Biochemist: The target is the RNA-binding protein KhpA from a Deltaproteobacteria bacterium.

Target sequence: MQPGNRAIDLLGFIARGLVSRPEEISIEQVEDERGRLLRLKVAPSDLGMVIGREGATATAIRAVLTAATANEINARLDIVD

Starting nanobody, numbered sequentially like the target: QVQLQESGGGLVQPGGSLRLSCAASGRTFSNNFNSWFRQAPGKEREFVATAFFSKGLTFYADSVQGRFTVSRDNAKNTVYLQMNSLKPEDTAVYYCAILDLNSSGNLELYWGQGTQVTVSS

Structure prediction before any mutation:
Amino acid sequence: MQPGNRAIDLLGFIARGLVSRPEEISIEQVEDERGRLLRLKVAPSDLGMVIGREGATATAIRAVLTAATANEINARLDIVD
Amino acid sequence: QVQLQESGGGLVQPGGSLRLSCAASGRTFSNNFNSWFRQAPGKEREFVATAFFSKGLTFYADSVQGRFTVSRDNAKNTVYLQMNSLKPEDTAVYYCAILDLNSSGNLELYWGQGTQVTVSS
Repeated sequence: MQPGNRAIDLLGFIARGLVSRPEEISIEQVEDERGRLLRLKVAPSDLGMVIGREGATATAIRAVLTAATANEINARLDIVD
Repeated sequence: QVQLQESGGGLVQPGGSLRLSCAASGRTFSNNFNSWFRQAPGKEREFVATAFFSKGLTFYADSVQGRFTVSRDNAKNTVYLQMNSLKPEDTAVYYCAILDLNSSGNLELYWGQGTQVTVSS
């Protein structure tokens, strides 16, 4: 296993659990003045599963990532299509 | 309405083993992530392990890989963390967490109360 960002690996794990097409998952890390932002891309048919009604699933994912990363991510997750 | 109860913590010597349990009540979980986190005194909470059992997926922090194993007993609605080859660095309060797909189609995060593990000679 290559050393890597644990937040990226955990996000990928969560996404694989939720989606129907895990082969379409990609995660990009972008760095800006506030720190790290993770961009999660999934198949268009899986967007609803990852976002949830009113964004509630995305909010839960952000909470887990924040708990896992000592605030390095700090709920900075963007789900893109 | 969903409640999580950890048990199995305690004092153990280095090299020893413990098995933590996380019993869930309120509903049966079949499409969820079962996770363990820990927090040592004066440190931030950190990820330990997670499983999505219905898809046979597991993921472990590097610090515990090969020493800890997550499993479940569906009949008891209970998840376990088997901890082998324990080290003083594993001393922490261990929290069970469930990320569960509710009836509204949303993922909800539930936390347990924590159980203390102390590894000391």

Structural biologist: All the structures and binding effects we discuss come from computation rather than measurement.

Biochemist: Does L109P render the binder less effective at binding the target?

Structural biologist: Yes, it is predicted to be less effective. L109, in the binder's CDR3, rests against the target's helical A63 and V64. Proline only grazes target A60, and the binder's L99 and W111 lose contact with target A60 and A67, respectively. The short, rigid ring probably cannot cover the helix as leucine does. The starting design remains the incumbent.

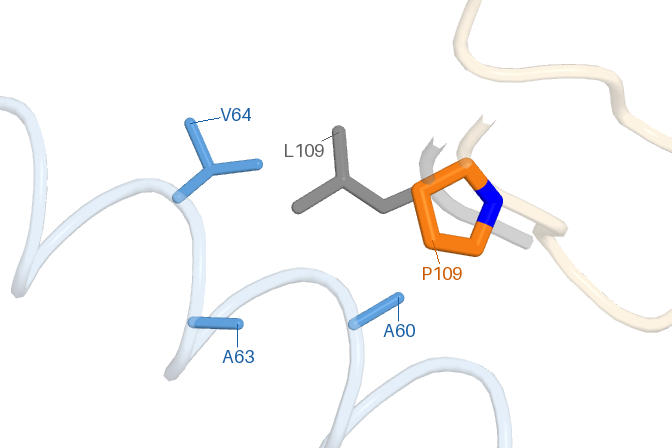
L109P near target A60, A63 and V64, with the old side chain gray, the new one orange and target residues blue. Throughout, dashed lines are the polar contacts of just the one model drawn; the text goes by what most predictions agree on, which may be fewer bonds.

Biochemist: Would F33W disrupt binding to the target?

Structural biologist: Yes, modelled binding is weaker. In CDR1, either ring lies against the target's F13, I14, G17 and L18, a nonpolar helical patch. The variant even adds contacts, from binder L99 to target I14 and binder L107 to target I61. The contacts don't explain the loss, though the larger ring may fit less comfortably.

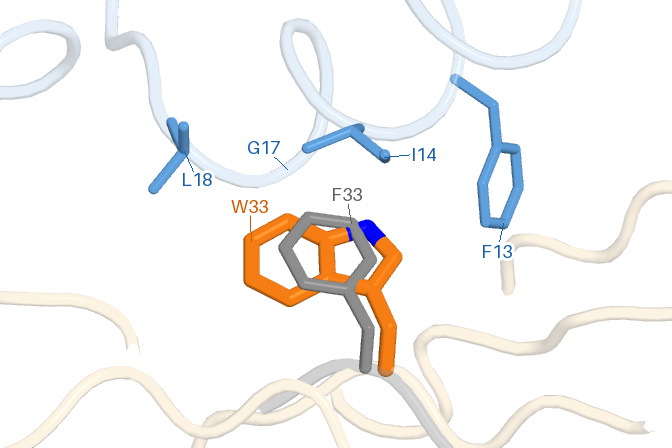
F33W with target F13, I14, G17 and L18.

Biochemist: Does F29L reduce the binder's affinity for the target?

Structural biologist: No, predicted affinity seems steady. Neither side chain at this CDR1 position keeps in touch with the target. Binder L109 loses its contact with target A63, apparently at little cost. With no gain, the incumbent stays.

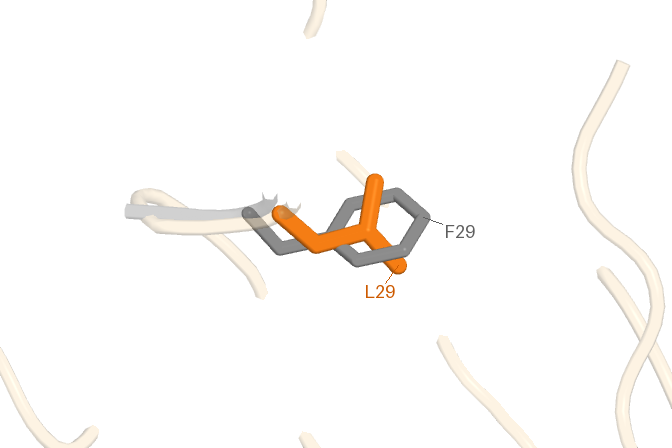
F29L, with no target residue close enough to draw.

Biochemist: I only have budget for variants that improve binding. Does D100S qualify?

Structural biologist: It doesn't; computed binding is flat. Although this position is in CDR3, neither aspartate nor serine engages the target consistently, which may be why removing the charge matters little. Binder L109 again slips off target A63.

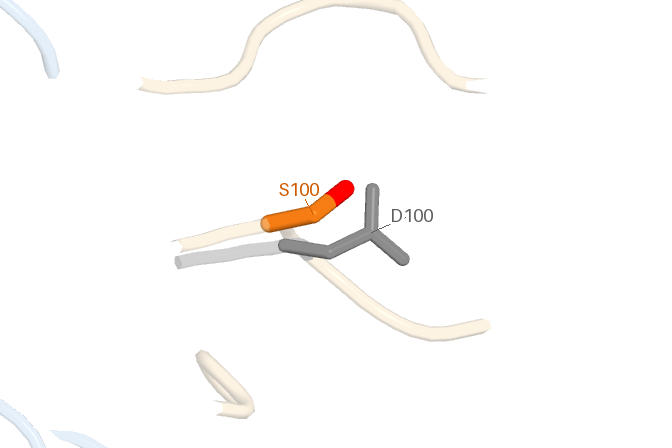
D100S, with no target residue near enough to show.

Biochemist: What is the net effect on binding when the incumbent takes S104T?

Structural biologist: Essentially none is predicted. The CDR3 serine only brushes R53 in a target loop, whereas threonine hydrogen-bonds to it through its own backbone. Meanwhile binder L109 loses target A63. An extra hydrogen bond need not help, since it may simply replace one to water.

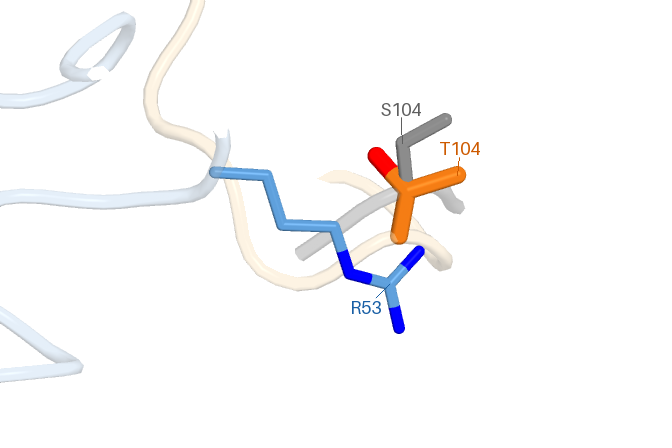
S104T with target R53.

Biochemist: Is the N106R variant worth pursuing for binding?

Structural biologist: No, it is expected to bind far worse. N106, in CDR3, hydrogen-bonds to the backbone of target R53 and nestles against both R53 and A56. Arginine keeps none of this. It is probably too long to reproduce the amide's geometry, and its positive charge may be unwelcome beside the target's arginine.

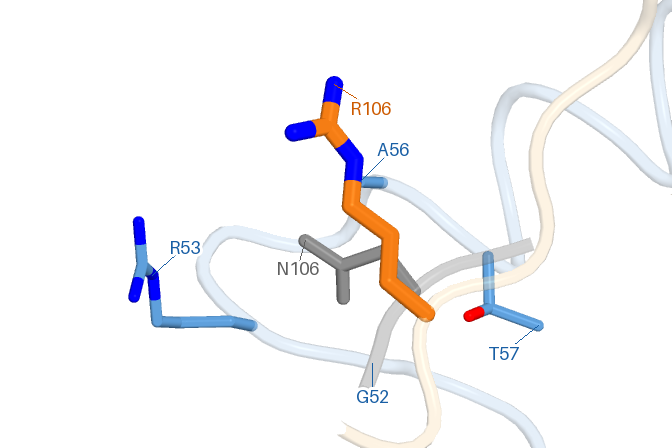
N106R with target G52, R53, A56 and T57.

Biochemist: Does F59N make the binder less effective against the target?

Structural biologist: Yes, far less effective in the predictions. The CDR2 phenylalanine covers the target's D9, L10 and F13 along a helix. With asparagine, the binder cannot be placed reliably, so there are no new contacts to describe. A small polar amide is presumably a poor replacement for a ring lying on leucine and phenylalanine.

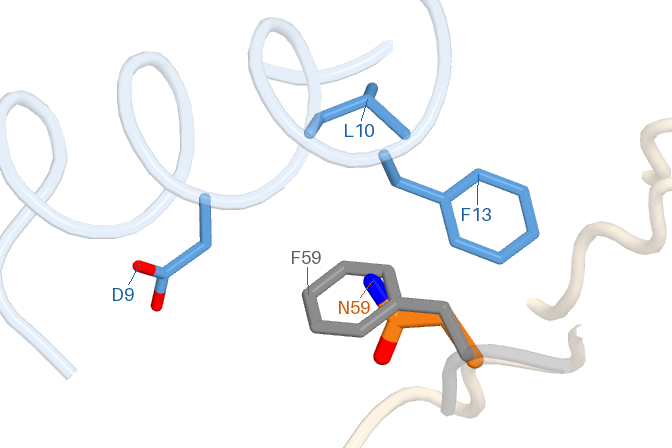
F59N with target D9, L10 and F13.

Biochemist: Would L109R disrupt binding?

Structural biologist: Yes, predicted binding is badly disrupted. Where leucine sits on target A63 and V64, arginine leaves the whole binding arrangement uncertain. Those nonpolar residues offer a charge no partner. Together with the proline result, this suggests the position needs a hydrophobic side chain with leucine's reach.

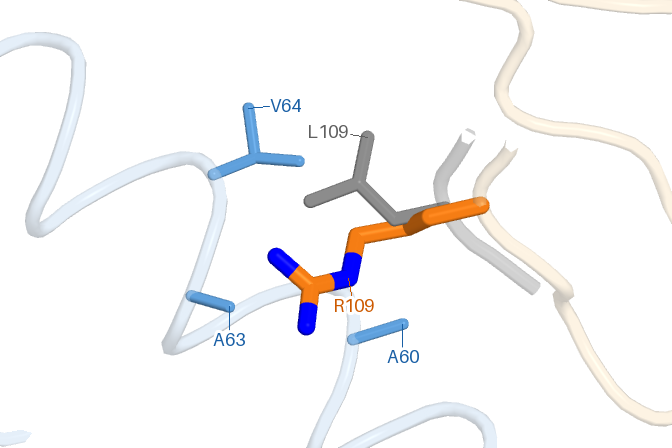
L109R with target A60, A63 and V64.

Biochemist: Does N34D reduce affinity for the target?

Structural biologist: No, predicted affinity increases, and this variant becomes the incumbent. Neither asparagine nor aspartate at this CDR1 position makes lasting contact with the target, and binder L99 actually loses target A60. The contacts don't account for the gain. An effect on loop shape or longer-range electrostatics is possible, but that is conjecture.

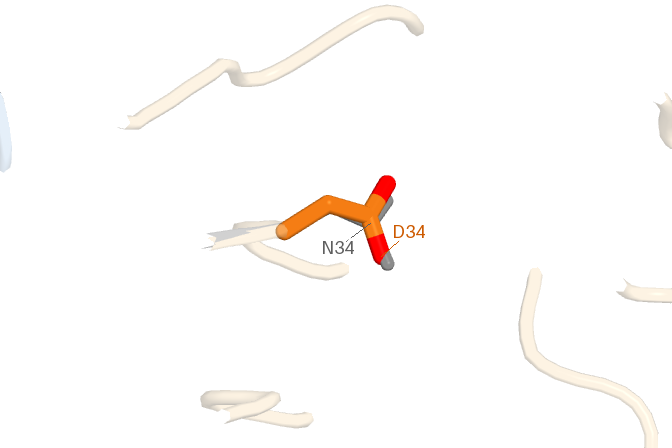
N34D, with no target residue close enough to draw.

Biochemist: With N34D carried forward, does F33I qualify for my budget?

Structural biologist: It doesn't; computed binding drops sharply. Phenylalanine spans target F13, I14, G17 and L18, but isoleucine yields no dependable model of the complex. Being hydrophobic seems insufficient here. Glycine has no side chain, so target G17 probably leaves a flat spot that a ring covers better than a branched chain.

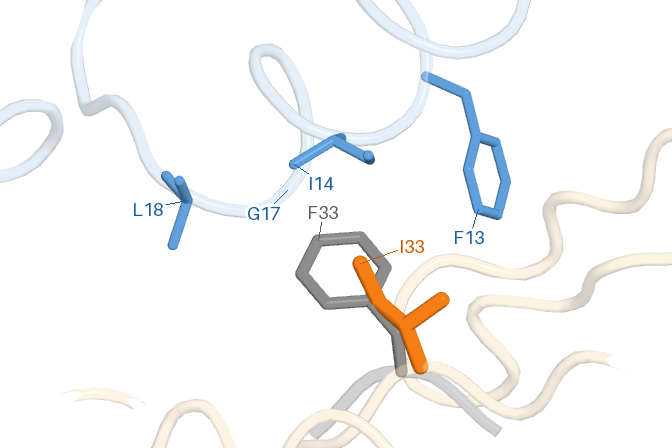
F33I with target F13, I14, G17 and L18.

Biochemist: What is the net effect of F52Y on the incumbent's binding?

Structural biologist: No net effect is predicted. The CDR2 phenylalanine touches target G17, while tyrosine touches F13 as well. The ring is preserved and the hydroxyl seems tolerated, but the wider contact brings no clear benefit, so we keep phenylalanine.

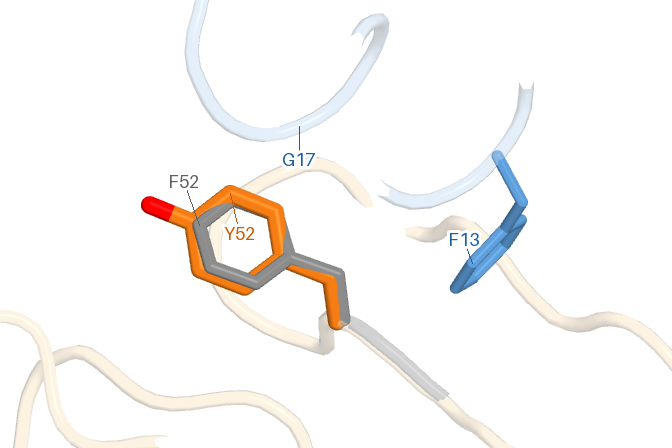
F52Y with target F13 and G17.

Biochemist: Is L57M worth pursuing for binding?

Structural biologist: Yes, it is predicted to bind better. In the incumbent, this CDR2 leucine lies against target F13 and R16. Methionine retains both and reaches G17 too. Binder F52 also gains target F13, and binder L99 regains target A60. The flexible, unbranched chain plausibly follows the helix surface more closely and lets its neighbors settle. The incumbent is now N34D/L57M.

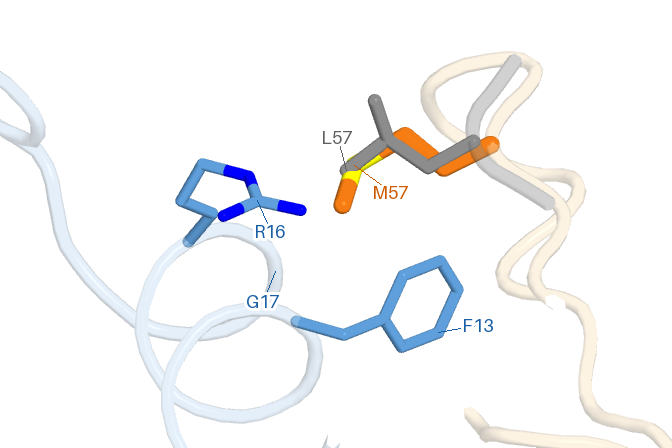
L57M with target F13, R16 and G17.

Biochemist: On that background, does F52Y render the binder less effective?

Structural biologist: No, it is modelled as about equally effective. This time phenylalanine already meets target F13 and G17, and tyrosine does the same. The binder's framework F47 picks up target R6 without evident benefit. Either ring seems to serve in both backgrounds, and the incumbent stands.

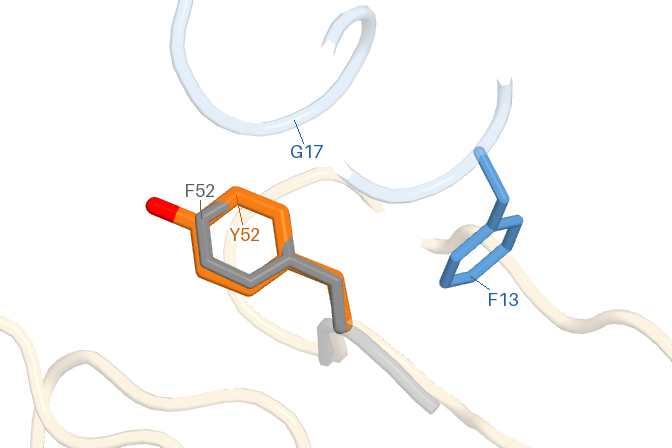
F52Y in the N34D/L57M background, with target F13 and G17.

Biochemist: Would L99V disrupt binding to the target?

Structural biologist: Yes, severely, according to the predictions. L99 extends from CDR3 onto target A60 and V64, whereas valine only skims V64. Valine is still nonpolar but is a carbon shorter, so it likely leaves a gap against the helix. Small target side chains can demand length from the binder.

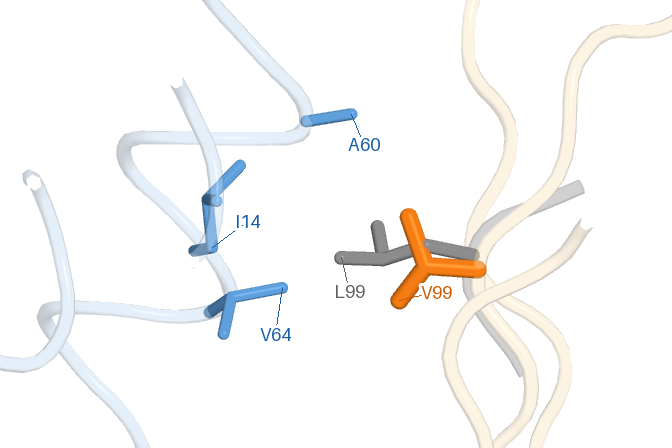
L99V with target I14, A60 and V64.

Biochemist: Does L101R reduce the binder's affinity?

Structural biologist: Yes, predicted affinity falls steeply. In the incumbent, this CDR3 leucine leans on target M49, while arginine finds no stable partner. Binder F33 also loses target G17 and L18, and binder L99 loses target A60. Replacing a greasy contact with a charge may therefore unsettle the neighboring hydrophobic packing too.

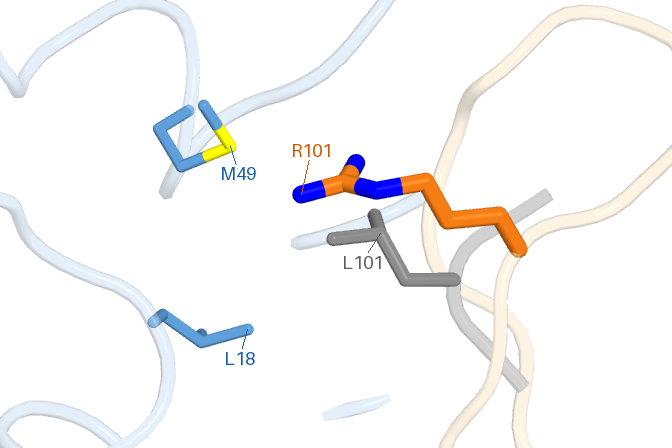
L101R with target L18 and M49.

Biochemist: Does S104Y qualify as an improvement worth my budget?

Structural biologist: It doesn't; expected binding is flat. Tyrosine, like serine, makes only glancing contact with target R53, and binder L99 loses target A60 with little consequence. Since threonine was neutral too, this CDR3 position probably sits at the rim, with room for different sizes.

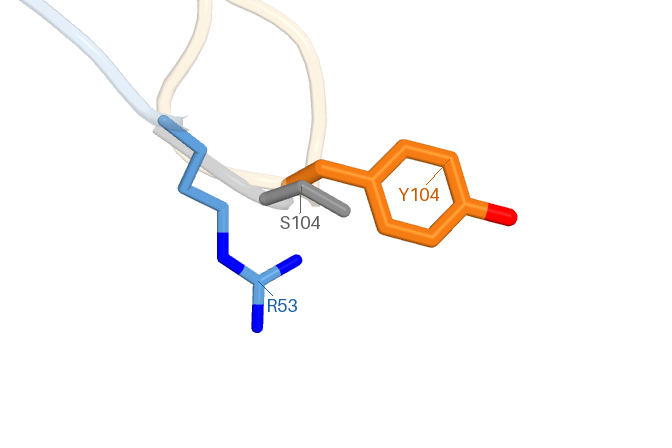
S104Y with target R53.

Biochemist: What is the net effect on binding when the incumbent is given F33V?

Structural biologist: A large predicted loss. Without the ring across target F13, I14, G17 and L18, the complex again has no trustworthy arrangement. Valine and isoleucine both fare much worse than phenylalanine, and tryptophan plainly worse, which suggests the patch selects for both flatness and size.

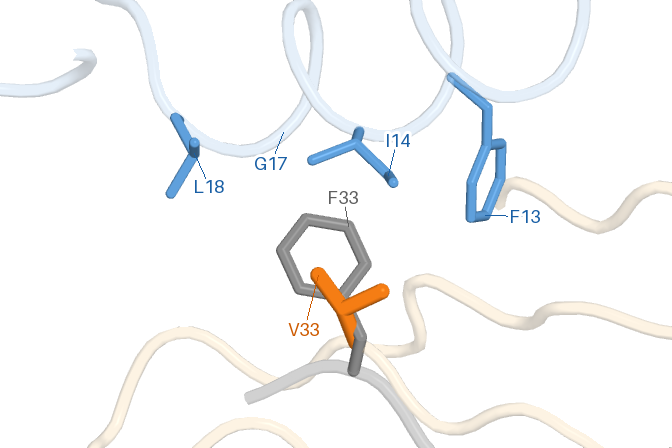
F33V with target F13, I14, G17 and L18.

Biochemist: Is the L107G variant worth pursuing for binding?

Structural biologist: No, it is predicted to bind worse. This CDR3 leucine presses against target L18 and T57, and its backbone hydrogen-bonds to T57. Glycine keeps the bond but gives up the packing, while binder F52 loses target F13 and binder L99 loses target V64. The side chain thus appears to matter in its own right, though glycine may also loosen the loop.

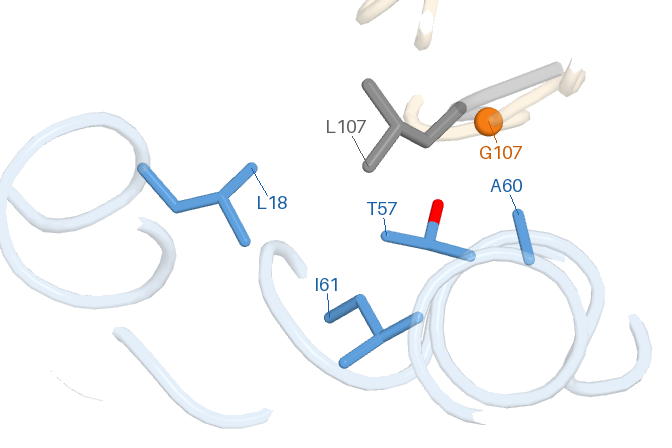
L107G with target L18, T57, A60 and I61.

Biochemist: Which design comes out best overall?

Structural biologist: N34D/L57M. It is predicted to bind far better than the starting design, although confidence in its modelled interface is only moderate.

Final sequence: QVQLQESGGGLVQPGGSLRLSCAASGRTFSNNFDSWFRQAPGKEREFVATAFFSKGMTFYADSVQGRFTVSRDNAKNTVYLQMNSLKPEDTAVYYCAILDLNSSGNLELYWGQGTQVTVSS

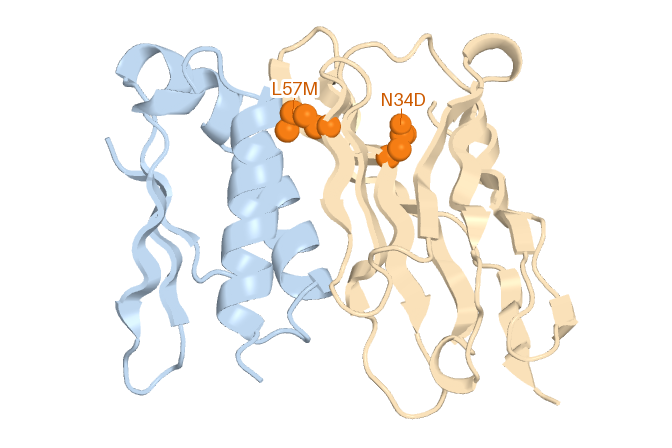
The final complex, with the target pale blue, the binder pale orange and the substituted side chains, N34D and L57M, as orange spheres.

Biochemist: So what does this target want from a binder?

Structural biologist: The predictions favor close-fitting nonpolar cover for its helices. Around target L10, F13, G17 and L18, that means phenylalanine at binder positions 33 and 59, methionine over leucine at 57, and either phenylalanine or tyrosine at 52. They also favor keeping the binder's CDR3 leucines: L99 and L109 around target V64, L101 on M49, and L107 on L18 and T57.

Among polar residues, they favor binder N106, which bonds to the backbone of target R53, and D34, for reasons the contacts don't reveal. Binder K55 bonds to the backbone of target R16, G17 and V19, and the binder's framework F37, F47 and W111 cover the region around target A67 and A68, but no round tests those positions.

The predictions argue against arginine at binder positions 101, 106 and 109, proline at 109, shrinking the side chains at 59, 99 or 107, and either tryptophan or a branched aliphatic residue at 33. The substitutions tried at 29, 100 and 104 make little difference. Throughout, the shape and chemistry of a side chain appear to matter more than simply adding contacts.